# Designing a minibinder against a MoaD/ThiS family protein

The target was a MoaD/ThiS family protein from Chloroflexota.

Target sequence: MKIEVNLVAAYKLIAQKGRLTLELPEKSSVHDVIKAVVKTAPALKSHWLEKDGSPSQQLHPFLNGDDVSTLSEGLNTCLETGDSLEFIPPLSGG

Starting binder sequence: GREEVLELIDEFEDEVENADDDEVSPRSRRLLRRVVKKFRELYDDEDSSISDQELANIVEVALRGFRLVYKRKGGGQEEFERQLRDFLRNN

Co-folded model of the target and the binder:
């Protein structure tokens, strides 16, 4: 399935790219996208992942415009082809 | 450069002012206007420690957050407004 990822502001600069299209297995989660983006843009690793590989609590993805933290499954929310994820850094700047 | 920062600030202000009261409550709009005013003050301040690129990043975060939180009603309004207040307090 194909997932669109949008990287905003400082994340766009760190990754040197503002938009990615990812090909992922069926029933991949938001968490799986986070890992795939870090694999594609390793410079994001220290911003997005904790030492144990888990996603940072400061990471605020939006799935099709919805804050993932408000979804019942959170980062385990399964995706569908054509879904869009947007990653916005904290307002405190880059 | 500086032209890009000004364009982002102008775009953010326009969207804040043109949003309906159903999208942005009067109280939230007052907070957003304070943030716009602070962006312009930082833009005009020749002695500011914030670079043009840093300010552009912050304004872009505010603009994208505004669209997602208020226009799309995607959730996260309390956290977004907390970040706006922290920004105002620290700048």

All structures and binding outcomes described here were computed, and none was measured.

## The third helix and its adjoining loop

The first design combined E60Y, V61W, R72Y and G74R. Binder Glu60 had touched target Val8 and Ala9 and paired with Lys12, while binder Val61 rested against target Ile88, Pro89 and Leu91. Binder Arg72 and Gly74 had hydrogen-bonded to the backbone of target Asn64 and Asp67, respectively. Together, the replacements produced a large loss in predicted binding. No reliable complex emerged, so the starting design remained the current lead. Added bulk may have crowded the interface, but no single replacement could be blamed.

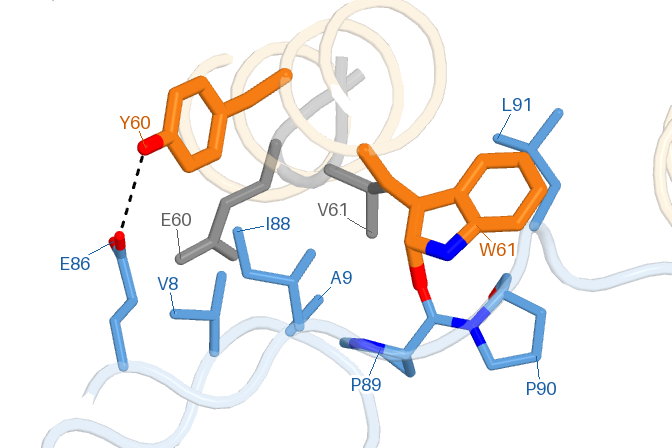
Binder replacements V61W and E60Y near target Val8, Ala9, Ile88 and Leu91, with old side chains gray, new ones orange and target residues blue. Here and below, any dashes link polar atoms that lie close in one sampled model; the text counts only contacts that most of the models share.

R72H alone changed the binder arginine that bonded to the backbone of target Asn64. Modelling indicated improved binding, and this design became the current lead. Histidine kept the hydrogen bond and also lay against target Gly65. Its compact ring probably suited the backbone exposed along this loop.

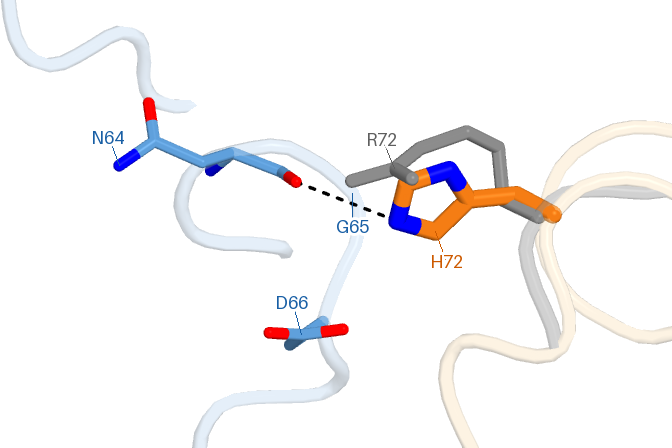
Binder replacement R72H with target Asn64, Gly65 and Asp66.

G75P altered a binder loop glycine that only grazed target Phe62, Asp67 and Thr70. Predicted binding moved sharply downward. The binder could no longer be placed with confidence, perhaps because proline forbade a backbone shape that glycine allowed.

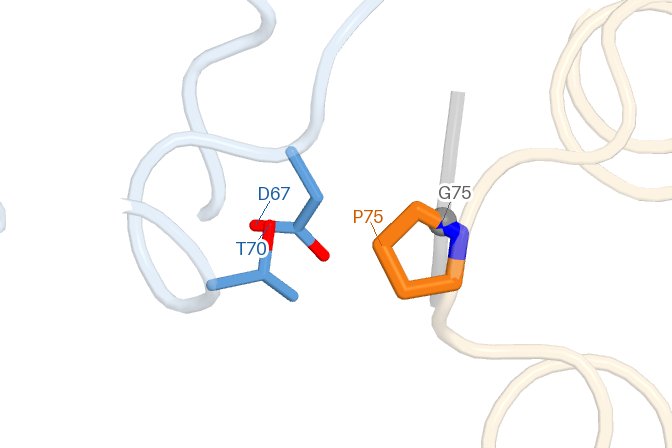
Binder replacement G75P with target Asp67 and Thr70.

G76D and E79W came next. Binder Gly76 had lightly brushed target Asp67 and Thr70, and binder Glu79 had scarcely reached target His60. Introduced into the current lead, the pair weakened predicted binding. Tryptophan settled against His60 and the new aspartate's backbone bonded to Asp67, but the two acidic side chains lay close together. Their repulsion may have outweighed the added contacts.

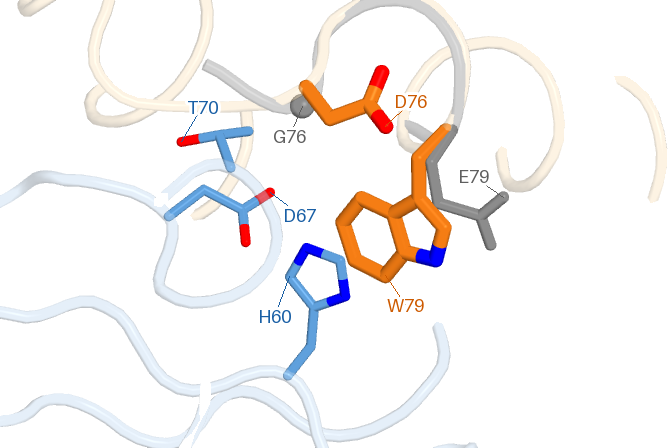
Binder replacements G76D and E79W with target His60, Asp67 and Thr70.

## The surface around target Phe62

L68M exchanged a binder leucine that contacted target Phe62, Gly65 and Ile88. The model reported impaired binding. Methionine retained the first two contacts but lost Ile88, suggesting that its flexible, unbranched chain filled this site less well.

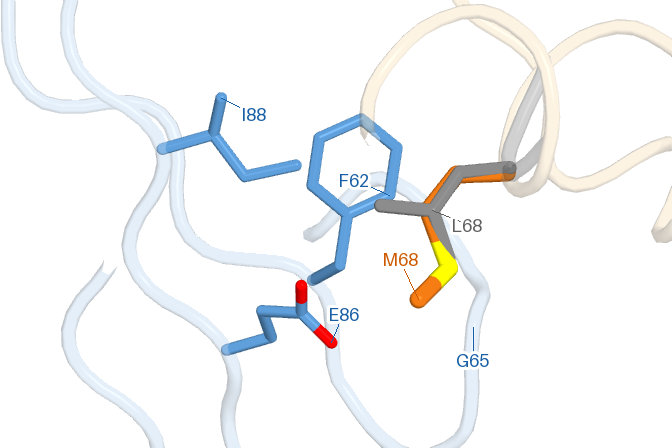
Binder replacement L68M with target Phe62, Gly65, Glu86 and Ile88.

R64F was paired with G74S. Binder Arg64 had touched target Val8 and formed a salt bridge with Glu86, while binder Gly74 shared a backbone hydrogen bond with target Asp67. The computed trend in binding was steeply downward. Phenylalanine still met Val8 but could not pair with Glu86. Serine kept the backbone bond and reached target Phe62, and binder Gln83 gained contact with target Leu91. The missing salt bridge was the likeliest cause, although it was not tested alone.

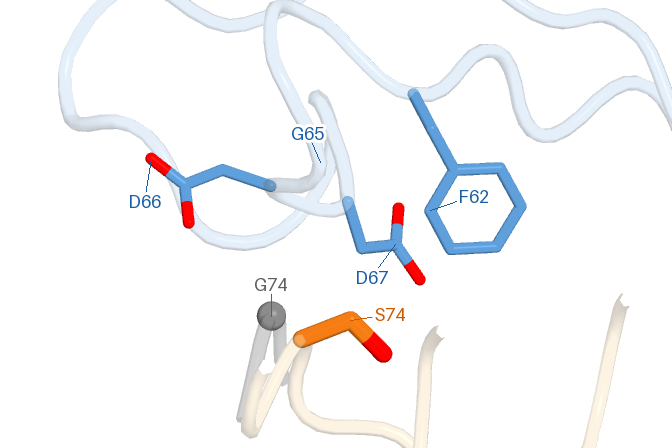
Binder replacement G74S with target Phe62, Gly65, Asp66 and Asp67.

## The patch at target Ala9 and Leu13

N57L and G65F changed binder Asn57, which lay against target Ala9, and binder Gly65, which hardly met target Ile88. Together they produced a gain in predicted binding and were carried forward. Leucine spanned target Ala9, Leu13 and Gly94, and phenylalanine covered target His60, Phe62 and Ile88. Binder Gln53 and Val61 lost their contacts with Leu13 and Ile88, respectively. Both replacements plausibly buried more nonpolar surface, though their contributions could not be separated.

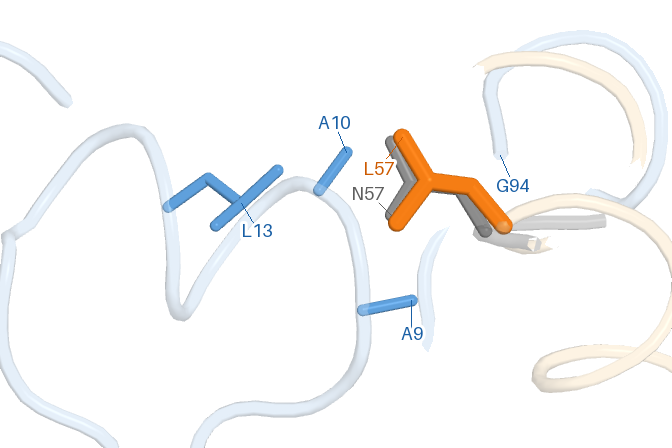
Binder replacement N57L with target Ala9, Ala10, Leu13 and Gly94.

The next design combined L57F, at the binder leucine touching target Ala9, Leu13 and Gly94, with G74S, at the glycine bonded to target Asp67. Modelling showed greatly impaired binding. The aromatic ring exchanged Gly94 for target Ala10, serine again added Phe62, and binder Val61 regained target Ile88. The contacts gave no clear explanation, though the ring may have been too bulky.

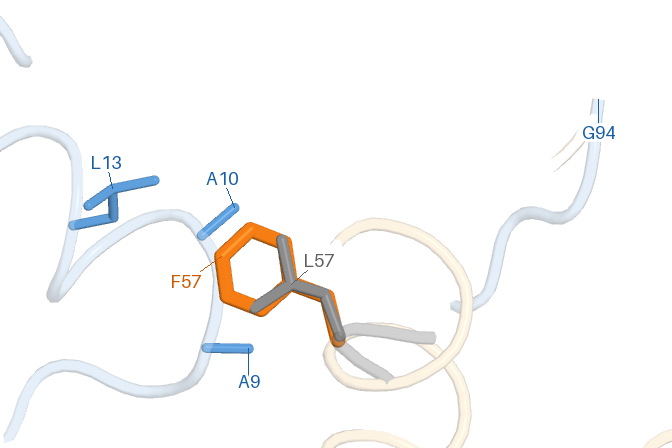
Binder replacement L57F with target Ala9, Ala10, Leu13 and Gly94.

L57W changed the same leucine, alongside L68Q at a binder residue now resting only on target Phe62. Predicted binding fell steeply. Tryptophan touched target Ala10 and Leu13 but lost Ala9 and Gly94, whereas glutamine kept Phe62 and hydrogen-bonded to target Glu86. Excess size at binder position 57 was again a possible cause.

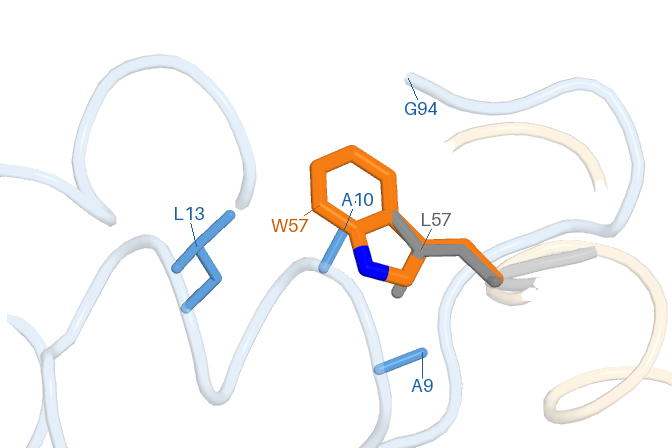
Binder replacement L57W with target Ala9, Ala10, Leu13 and Gly94.

## The target's C-terminal segment

Q53A and V61L replaced binder Gln53, now only skimming target Leu13, and binder Val61, seated against target Pro89 and Leu91. In the current lead, they caused a large predicted loss of binding, and no dependable arrangement was found. Since the glutamine made so little contact, the likelier problem was that leucine overfilled the valine's space.

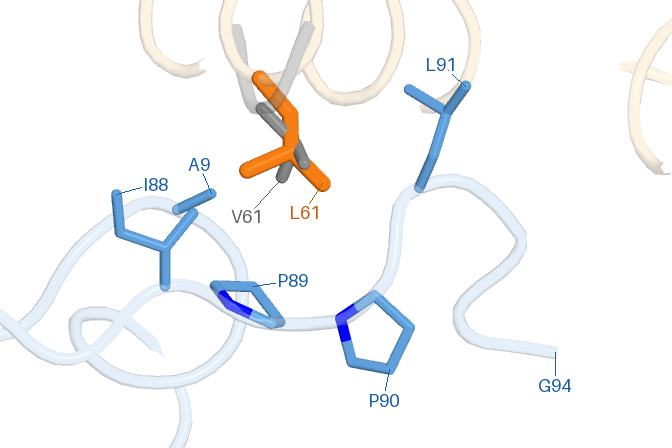
Binder replacement V61L with target Ala9, Ile88, Pro89, Pro90, Leu91 and Gly94.

E54R changed a binder glutamate with no lasting target contact, and G74S again changed the glycine bonded to target Asp67. The model indicated improved binding, making this design the current lead. Arginine hydrogen-bonded to the backbone of target Ser92. Serine preserved the Asp67 bond and contacted target Phe62 and Asp66. Either could have helped, and the result suggested that the earlier losses with G74S owed more to its partners.

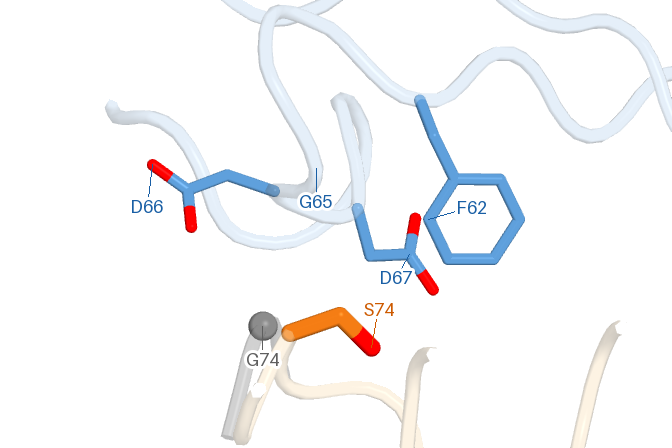
Binder replacement G74S with target Phe62, Gly65, Asp66 and Asp67.

## Charged residues and their neighbours

L6R, L68R, V69Y and E79R were introduced together. Binder Leu6 and Val69 had no persistent target contacts, binder Leu68 touched target Phe62 and Gly65, and binder Glu79 lay against target His60. Predicted binding moved upward, and all four were retained.

Binder Arg68 kept the leucine's contacts and added a salt bridge to target Glu86. Binder Tyr69 met target Phe62 and hydrogen-bonded to Asp67, while binder Arg79 paired with Asp67 and bonded to target His60 and Ser69. Binder Arg6 made no steady contact. Among other shifts, binder His72 gained a bond to target Asp66, and binder Glu60 lost its salt bridge to target Lys12. Complementing the target's acidic residues probably drove the gain, though no replacement was isolated.

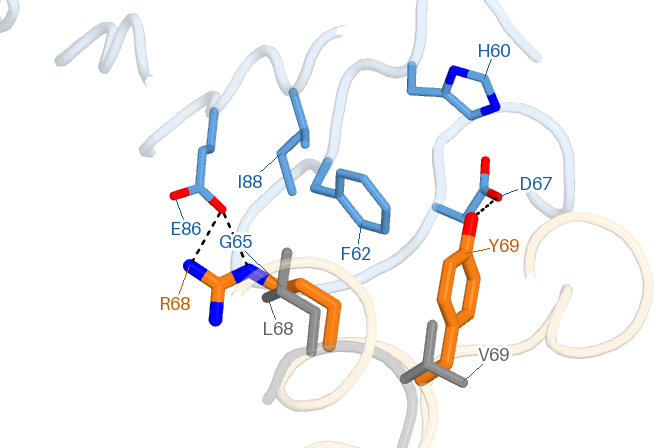
Binder replacements L68R and V69Y with target His60, Phe62, Gly65, Asp67, Glu86 and Ile88.

E60K reversed the charge of a binder residue that touched target Ala9 and hydrogen-bonded to its backbone. This single replacement produced a large loss in predicted binding. Lysine only grazed Ala9, and neighbouring contacts rearranged. Unlike glutamate, lysine could not accept a backbone hydrogen bond, and its charge may also have been unwelcome near target Lys12.

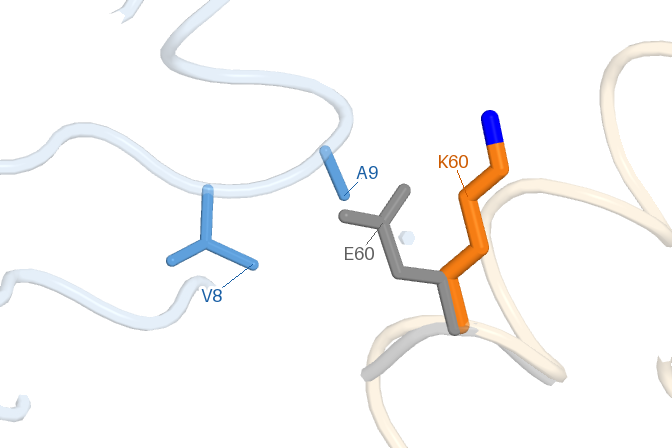
Binder replacement E60K with target Val8 and Ala9.

## The core and periphery of the interface

V61Y was combined with S74H. Binder Val61 had nestled among target Ile88, Pro89, Leu91 and Gly94, while binder Ser74 touched target Asp66 and bonded to the Asp67 backbone. Modelling indicated severely impaired binding, with no trustworthy complex. Every design that enlarged Val61 had behaved this way, suggesting a tight site, although each carried other replacements too.

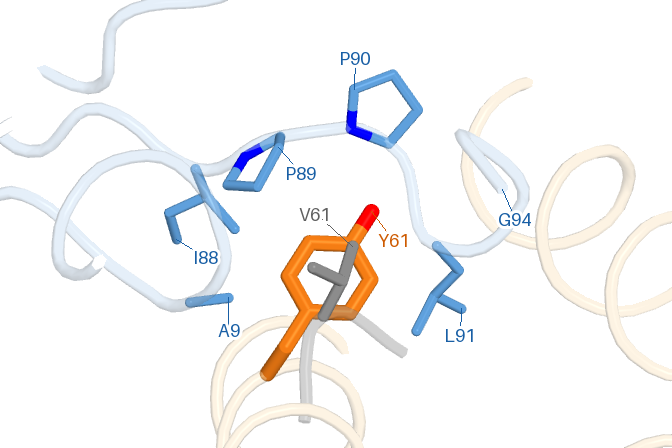
Binder replacement V61Y with target Ala9, Ile88, Pro89, Pro90, Leu91 and Gly94.

N18D and E46P changed two binder residues that made no sustained contact with the target. Predicted binding stayed about level, and the current lead was kept. Neither new residue engaged the target, which probably explained the indifference.

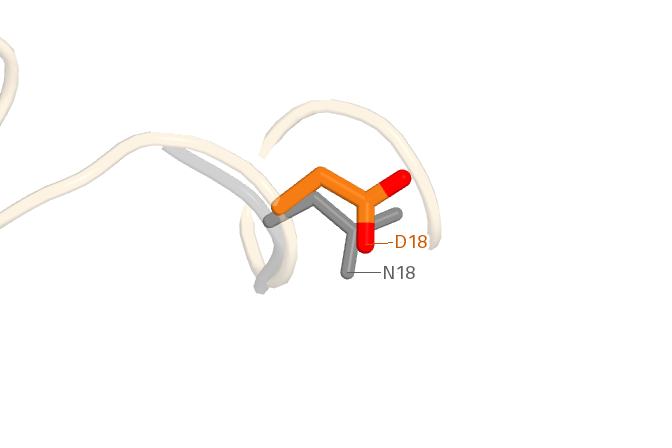
Binder replacement N18D, with no target residue close enough to be drawn.

L57F was then paired with R68L. Binder Leu57 had contacted target Ala9, Leu13 and Gly94, and binder Arg68 had touched target Phe62 and Gly65 while pairing with Glu86. Together they greatly reduced predicted binding. Phenylalanine kept its predecessor's contacts and added target Ala10, but leucine gave up the salt bridge. Binder His72 and Gln83 also lost hydrogen bonds to target Asn64 and His60, respectively. Both the ring's bulk and the missing charge may have contributed.

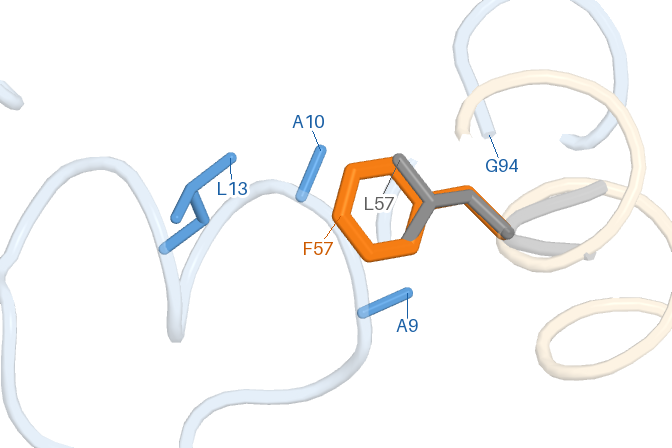
Binder replacement L57F with target Ala9, Ala10, Leu13 and Gly94.

R68S and R79Q replaced the binder arginines paired with target Glu86 and Asp67, the second of which also bonded to target His60 and Ser69. The model indicated much weaker binding. Serine retained only contact with target Phe62, and glutamine only contact with His60. Binder Glu60 recovered its salt bridge to target Lys12, but this apparently could not offset the two that were lost.

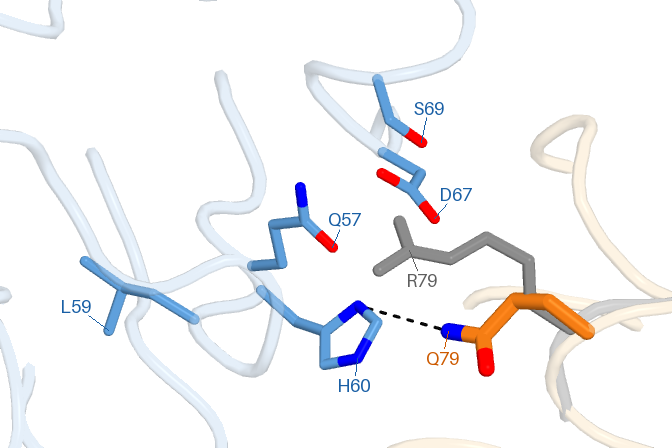
Binder replacement R79Q with target Gln57, Leu59, His60, Asp67 and Ser69.

## What the target favors

The best design carried L6R, E54R, N57L, G65F, L68R, V69Y, R72H, G74S and E79R. Its predicted binding was far better than that of the starting design, and its interface was modelled with confidence.

Final binder sequence: GREEVRELIDEFEDEVENADDDEVSPRSRRLLRRVVKKFRELYDDEDSSISDQRLALIVEVALRFFRRYYKHKSGGQERFERQLRDFLRNN

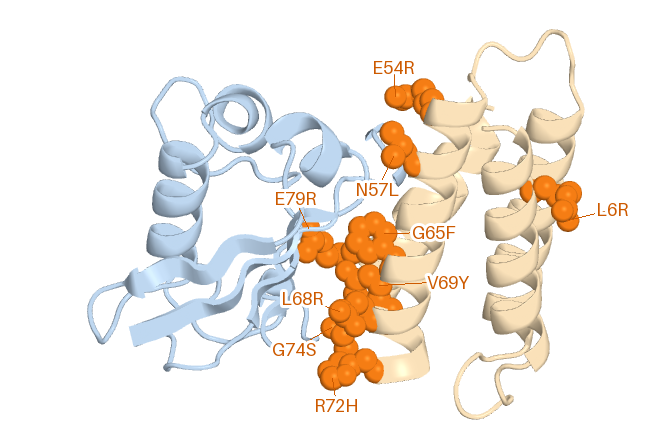
The final complex, with the target pale blue, the binder pale orange and side chains that differ from the start shown as orange spheres.

The predictions favored a closely fitted nonpolar core. Binder Leu57 covered target Ala9 and Leu13, Val61 fitted against target Ile88 through Leu91, and Phe65 lay over target His60 and Phe62. Binder Ile58, Gln83 and Phe87 surrounded target Leu91.

Around this core, they favored binder arginines at 64 and 68 facing target Glu86, and arginine at 79 with tyrosine at 69 facing target Asp67. Binder Arg54, Glu60, His72 and Ser74 supplied hydrogen bonds to the target backbone, with single replacements supporting glutamate at 60 and histidine at 72.

The predictions disfavored lysine at binder position 60 and proline at 75. Combined replacements also argued, less directly, against aromatic residues at 57, anything larger than valine at 61, an added acid near target Asp67, and removal of the arginines that formed salt bridges.